# Nanobody design against the dihydroorotate dehydrogenase electron transfer subunit

Target, the bacterial dihydroorotate dehydrogenase electron transfer subunit: MIVVKSTVINTERLQGNIFLQKIRSPEIASLIKPGEFLNIKVSESTSPLLRRPFSVADVEDEFIYLIFNVAGEGTQLLSEKREGELLDVLGPLGRGFNLNDDFESAVLVVGGIGAAPFPFVTRMLENRKKIITFIGGRTSADVITYGMKNVFSATDDGSGGFKGTVVDLLLTKVNEFRSAYVKVFGCGPTPMLRALKEFCLEYDLNCEVSTECAMACGFGICQGCPIESTEQHDKYLLVCKDGPVFNIKDIVI

Starting nanobody, numbered sequentially along the chain: QVQLQESGGGLVAAGGSLRLSCAASGNTASIVTMGWYRQAPGKERELVASIRRAGRTSYADSVKGRFTISRDNAKNTVYLAMASLKPEDTAVYYCAASATFRVGSYELPLSDVRYWGQGTQVTVSS

All structures and outcomes here are computed predictions, not laboratory measurements.

## CDR1 and CDR2

Trial 1 made A29G and A99I in the starting nanobody, the first template. In CDR1, Ala29 formed a backbone hydrogen bond to target Tyr203, while Ala99 in CDR3 grazed target Leu171. The pair was predicted to impair binding and was dropped. The variant could not be placed reliably on the target; a floppier CDR1 or crowding at position 99 may have been responsible.

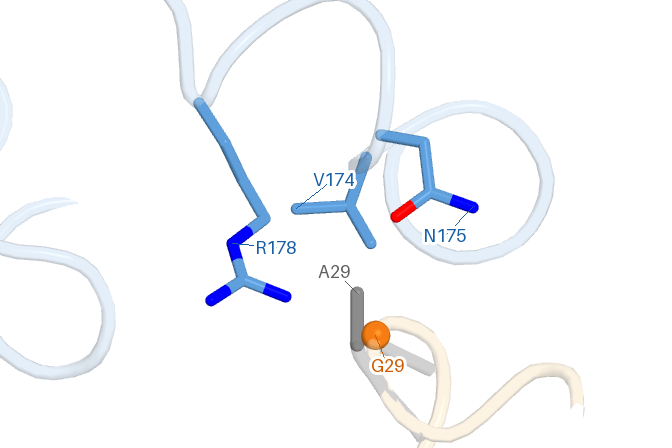
A29G overlaid on the template's pose near target Val174, Asn175 and Arg178, with the old side chain gray, the new orange and the target blue. In every panel, a dashed line is a polar contact in that particular model; only those that persist from model to model count as bonds in the text.

Trial 2 combined A29F with S30T, where Ser30 lightly touched target Leu171, Val174 and Tyr203. Computed binding went up, and this became the template. Phe29 kept alanine's backbone bond and laid its ring against target Val174 and Asn175, while Thr30 stayed marginal. The extra buried surface is a plausible explanation, though neither substitution was tested alone.

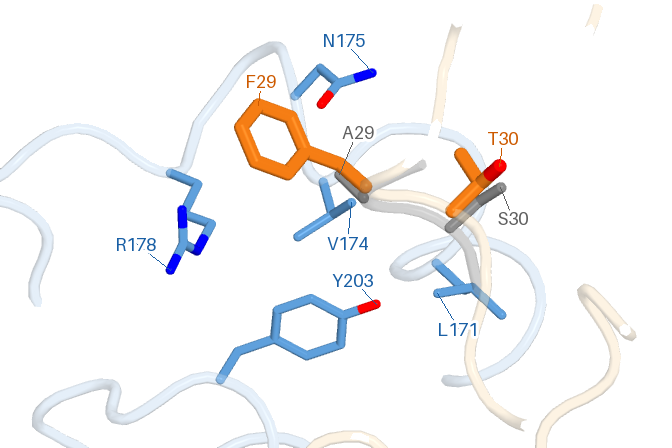
A29F and S30T with target Leu171, Val174, Asn175, Arg178 and Tyr203.

Trial 3 introduced R52H and R53K in CDR2. Arg52 formed salt bridges with target Glu198 and Glu202; Arg53 bonded to Glu202 through its backbone and rested on target Tyr203. The variant ranked far lower, with no dependable binding mode. Histidine, short and mostly neutral, probably could not bridge the glutamates, and lysine preserved the charge but not arginine's flat end.

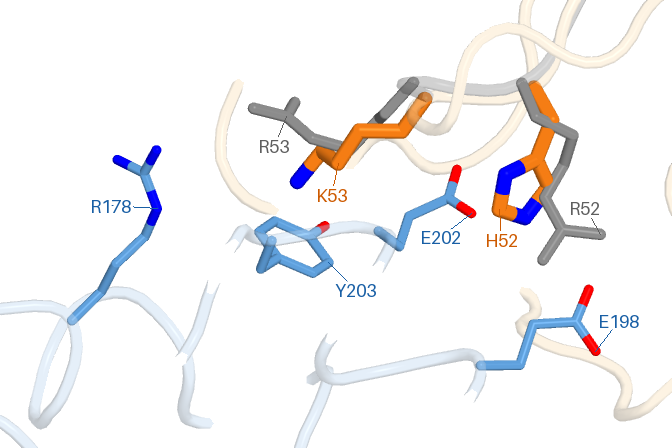
R52H and R53K overlaid on the template's pose, with target Arg178, Glu198, Glu202 and Tyr203.

## CDR3 and the hydrophobic surface

Trial 4 paired F29Y with F101W. Phe29 lay on target Val174 and Asn175, and Phe101 sat among target Val167, Glu198 and Phe199. These substitutions were predicted to diminish binding sharply. The modelled complex was too uncertain to interpret, but the added hydroxyl or the larger indole may not have fitted where a phenyl ring did.

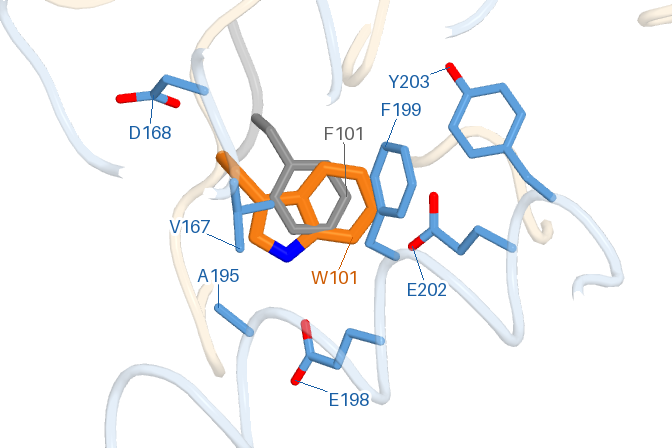
F101W with target Val167, Ala195, Glu198, Phe199 and neighbours.

Trial 5 tested V32I and V103L. Val32 contacted target Leu171, and Val103 contacted target Arg194, Ala195 and Glu198. The design ranked lower than the template. Ile32 additionally reached target Tyr203 and Leu103 kept valine's partners, so the contacts did not explain the decline.

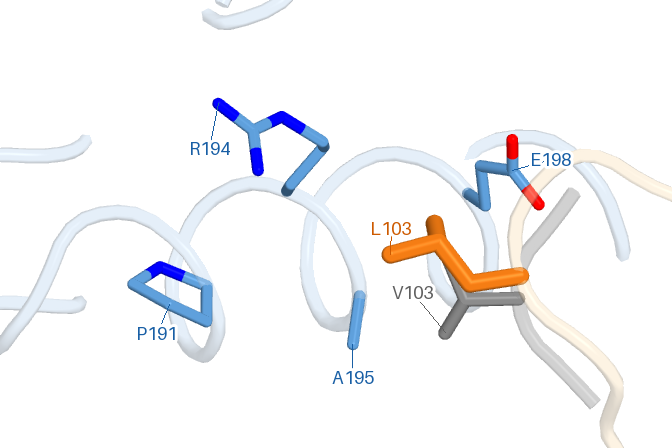
V103L with target Pro191, Arg194, Ala195 and Glu198.

In trial 6, R52Y replaced the arginine bridging target Glu198 and Glu202, and R102N replaced one that only brushed Glu198. Computed binding went down steeply, and the nanobody's position became uncertain. Tyrosine cannot form salt bridges, so lost charge pairing was a likely cause, although both substitutions removed positive charge near this acidic patch.

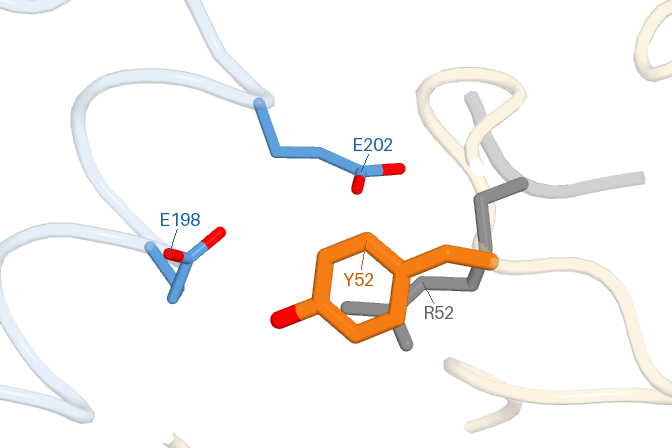
R52Y with target Glu198 and Glu202.

Trial 7 applied A99T and R102Y to residues in faint contact with target Leu171 and Glu198, respectively. Together they were predicted to impair binding. No trustworthy arrangement emerged. Branching at position 99 may have disturbed the loop, or Arg102 may have mattered more than its light contact suggested.

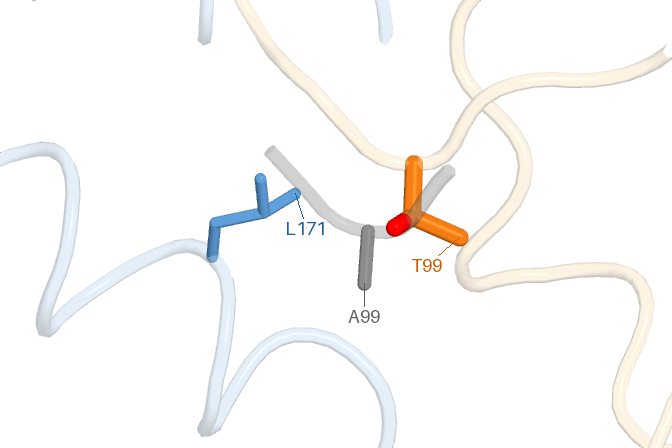
A99T with target Leu171.

Trial 8 made A99S, again beside target Leu171, and V103P, at the valine lying against target Arg194, Ala195 and Glu198. This pair was predicted to boost binding greatly and was carried into the template. Ser99 still only skimmed Leu171, and Pro103 rested on Ala195 alone, so new contacts at these positions did not account for the gain. Proline restricts the backbone and may have held CDR3 in a suitable shape, but serine's share could not be separated.

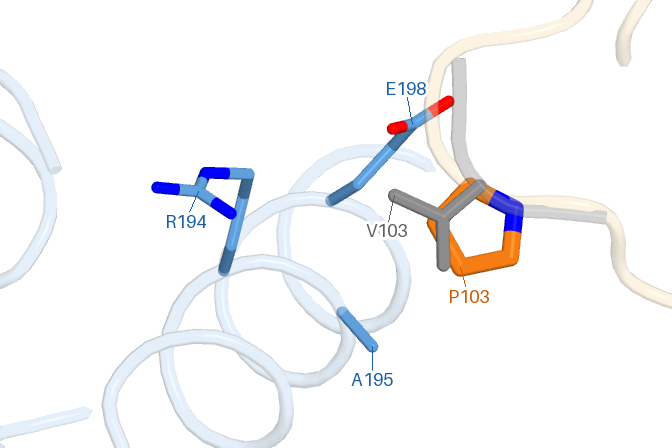
V103P with target Arg194, Ala195 and Glu198.

## Around target Tyr203 and Glu202

Trial 9 brought together F29G, A54S and R56I. Phe29 by now covered target Val174, Asn175, Arg178 and Tyr203. Ala54 sat against target Glu202 and bonded to it through the backbone, while Arg56 had no consistent partner. The variant ranked much lower. Gly29 retained only the backbone bond to Tyr203, Ser54 added a hydrogen bond to Glu202, and Ile56 stayed clear of the target. Binder Arg53 also came near target Arg178. Losing the ring and bringing like charges together probably outweighed the new bond.

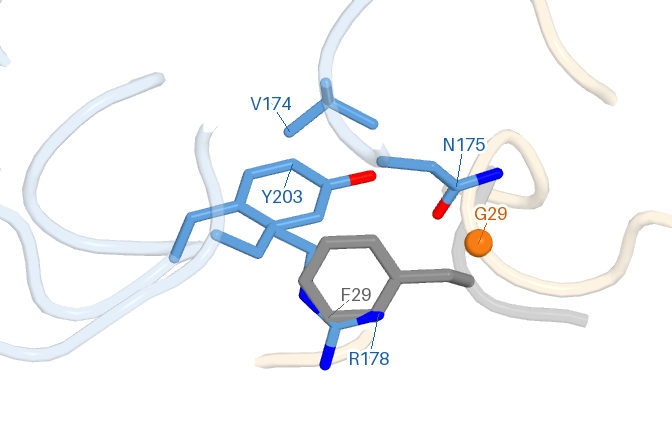
F29G with target Val174, Asn175, Arg178 and Tyr203.

Trial 10 tried I31F and F101L. Ile31 just reached target Tyr203, whereas Phe101 nestled against target Val167, Ala195, Glu198 and Phe199. Computed binding went down. Phe31 remained peripheral and Leu101 lost Val167, although binder Val32 gained contact with target Glu202 and binder Pro103 with target Arg194. Leucine probably filled this largely hydrophobic site less completely than phenylalanine.

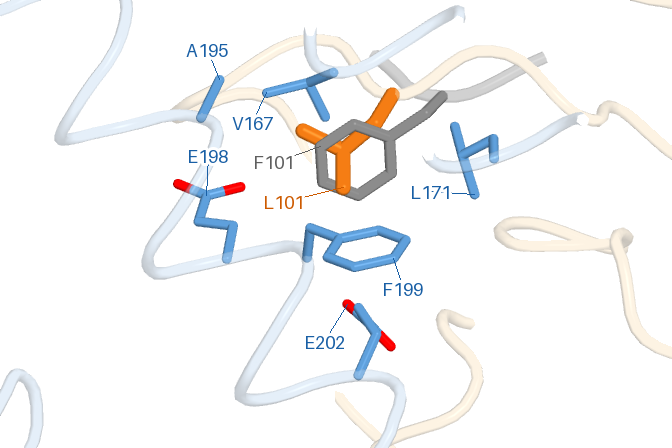
F101L with target Val167, Ala195, Glu198, Phe199 and neighbours.

Trial 11 combined A54R, at the alanine against target Glu202, with S99I, at the serine bordering target Leu171. A large drop in computed binding followed, and the complex could not be modelled reliably. Arginine might seem suited to a glutamate, but a position so close to the target may have lacked room for it. Isoleucine at position 99, also present in trial 1, was another suspect.

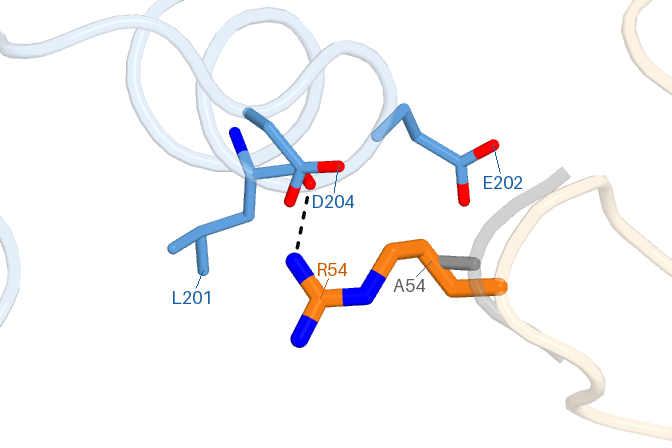
A54R with target Leu201, Glu202 and Asp204.

Trial 12 carried F29S, S99T and R102L. Phe29 spanned target Val174, Asn175, Arg178 and Tyr203, while Ser99 and Arg102 grazed target Leu171 and Glu198. The set was predicted to impair binding severely, leaving the binding mode unresolved. Serine could hardly have covered the ring's footprint, though the other two substitutions may also have contributed.

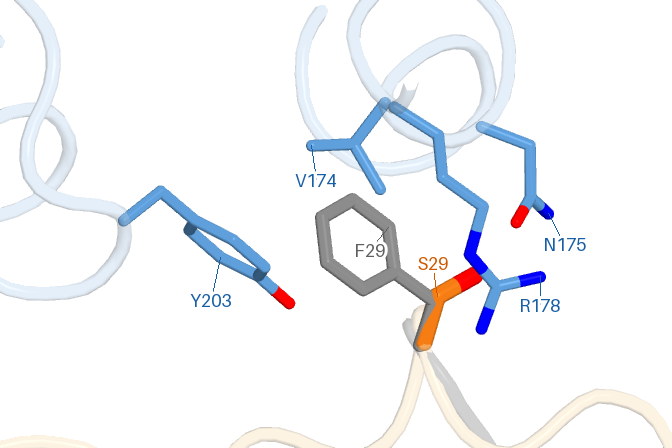
F29S overlaid on the template's pose, with target Val174, Asn175, Arg178 and Tyr203.

## Target Glu198 and the length of CDR3

Trial 13 made R52H, R102Y and Y106Q. All three original residues met target Glu198: Arg52 by a salt bridge (with another to target Glu202), Arg102 lightly, and Tyr106 by lying against it. The design ranked far below the template and had no credible placement. Removing two positive charges and a ring probably left that glutamate poorly complemented.

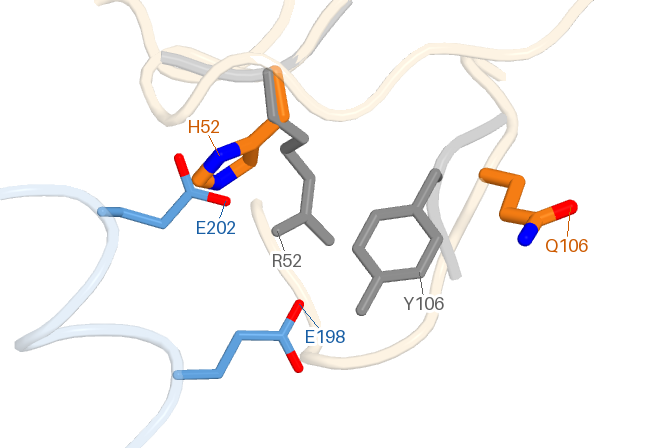
R52H and Y106Q overlaid on the template's pose, with target Glu198 and Glu202.

Trial 14 introduced S105I, S111E and R114N at CDR3 positions with no persistent target contact. They were predicted to improve binding, and all three entered the template. The new residues also stayed off the target, so contacts offered no explanation. An indirect effect on loop shape or overall charge was possible.

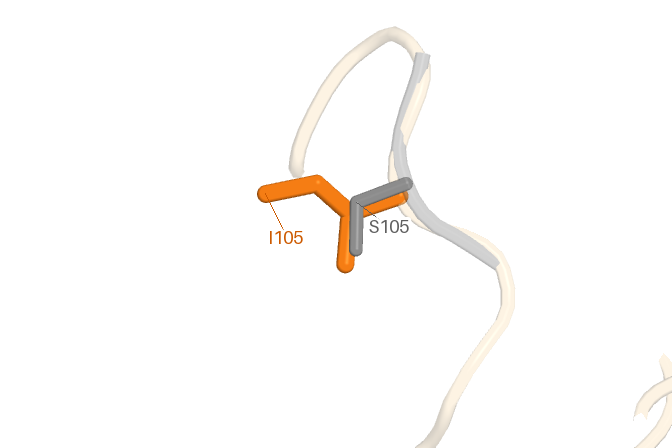
S105I, with no target residue near enough to be drawn.

Trial 15 tested P103S and Y106G, where Pro103 lay on target Ala195 and Tyr106 on target Glu198. Computed binding went down markedly, and no convincing complex formed. Both substitutions removed contact surface and freed the backbone, which may have loosened CDR3.

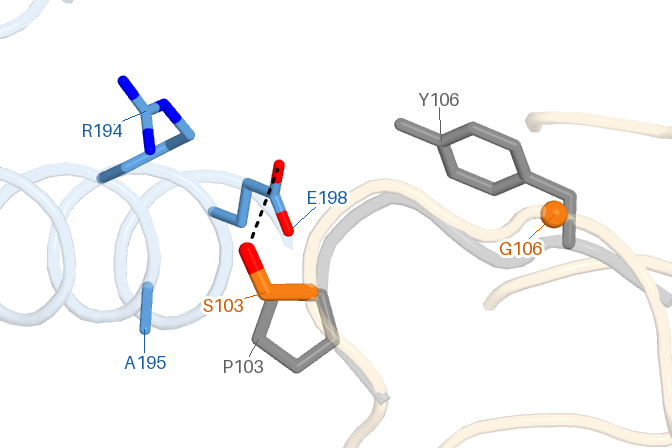
P103S and Y106G with target Arg194, Ala195 and Glu198.

Trial 16 paired R53T with F101K. Arg53 rested on target Tyr203 and made a backbone bond to target Glu202; Phe101 contacted target Val167, Ala195, Glu198 and Phe199. The pair was predicted to diminish binding greatly, and the model gave no reliable orientation. Lysine would have put a charge among mostly nonpolar side chains, and threonine may have been too short to cover Tyr203.

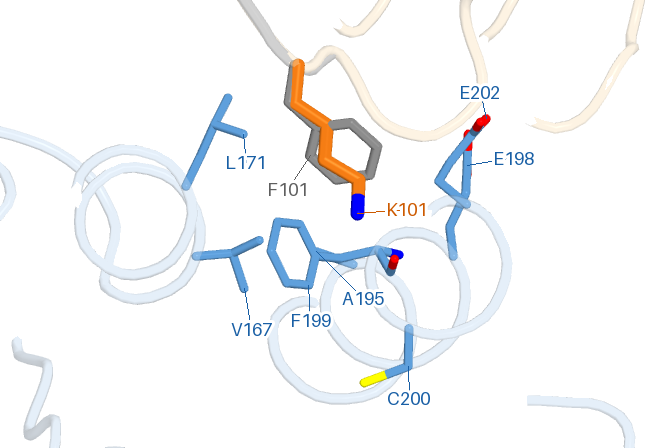
F101K overlaid on the template's pose, with target Val167, Ala195, Glu198, Phe199 and neighbours.

## The whole interface

The best design came from trial 14 and carried A29F, S30T, A99S, V103P, S105I, S111E and R114N. It ranked far higher than the starting nanobody, and its interface was predicted with confidence.

Final nanobody: QVQLQESGGGLVAAGGSLRLSCAASGNTFTIVTMGWYRQAPGKERELVASIRRAGRTSYADSVKGRFTISRDNAKNTVYLAMASLKPEDTAVYYCAASSTFRPGIYELPLEDVNYWGQGTQVTVSS

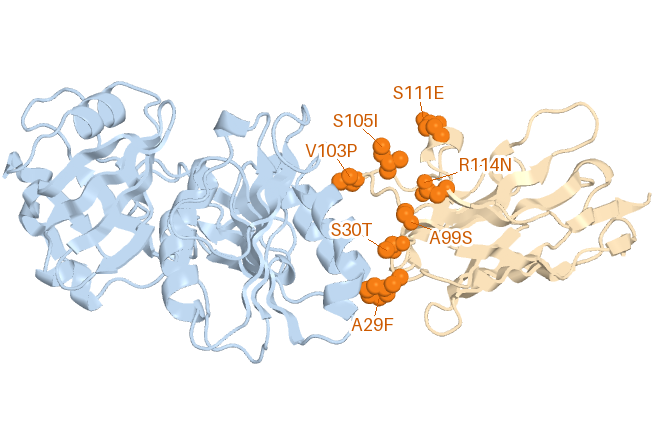
The final complex, with the target pale blue, the binder pale orange and the side chains that differ from the start as orange spheres.

Because substitutions were always tested in groups, preferences at single positions are inferences. On this helical target surface, the predictions favored two phenylalanines: binder Phe29 across target Val174, Asn175, Arg178 and Tyr203, and binder Phe101 against target Val167, Ala195, Glu198 and Phe199. Variants with smaller or larger residues in their place all ranked lower. Nearby, binder Asn27 hydrogen-bonded to target Asn175, and binder Val32 covered target Leu171.

At target Glu198 and Glu202, the predictions favored a long, positive side chain, binder Arg52. They also favored keeping binder Arg53 and the small Ala54, whose backbones bonded to Glu202. In CDR3 they favored a small, unbranched residue at 99, Arg102, proline at 103 and the Tyr106 ring, with the backbone of Gly104 bonding to target Glu198.

The predictions argued against removing positive charge around the two glutamates, replacing either phenylalanine, adding much bulk at binder positions 54 or 99, and making CDR3 more flexible.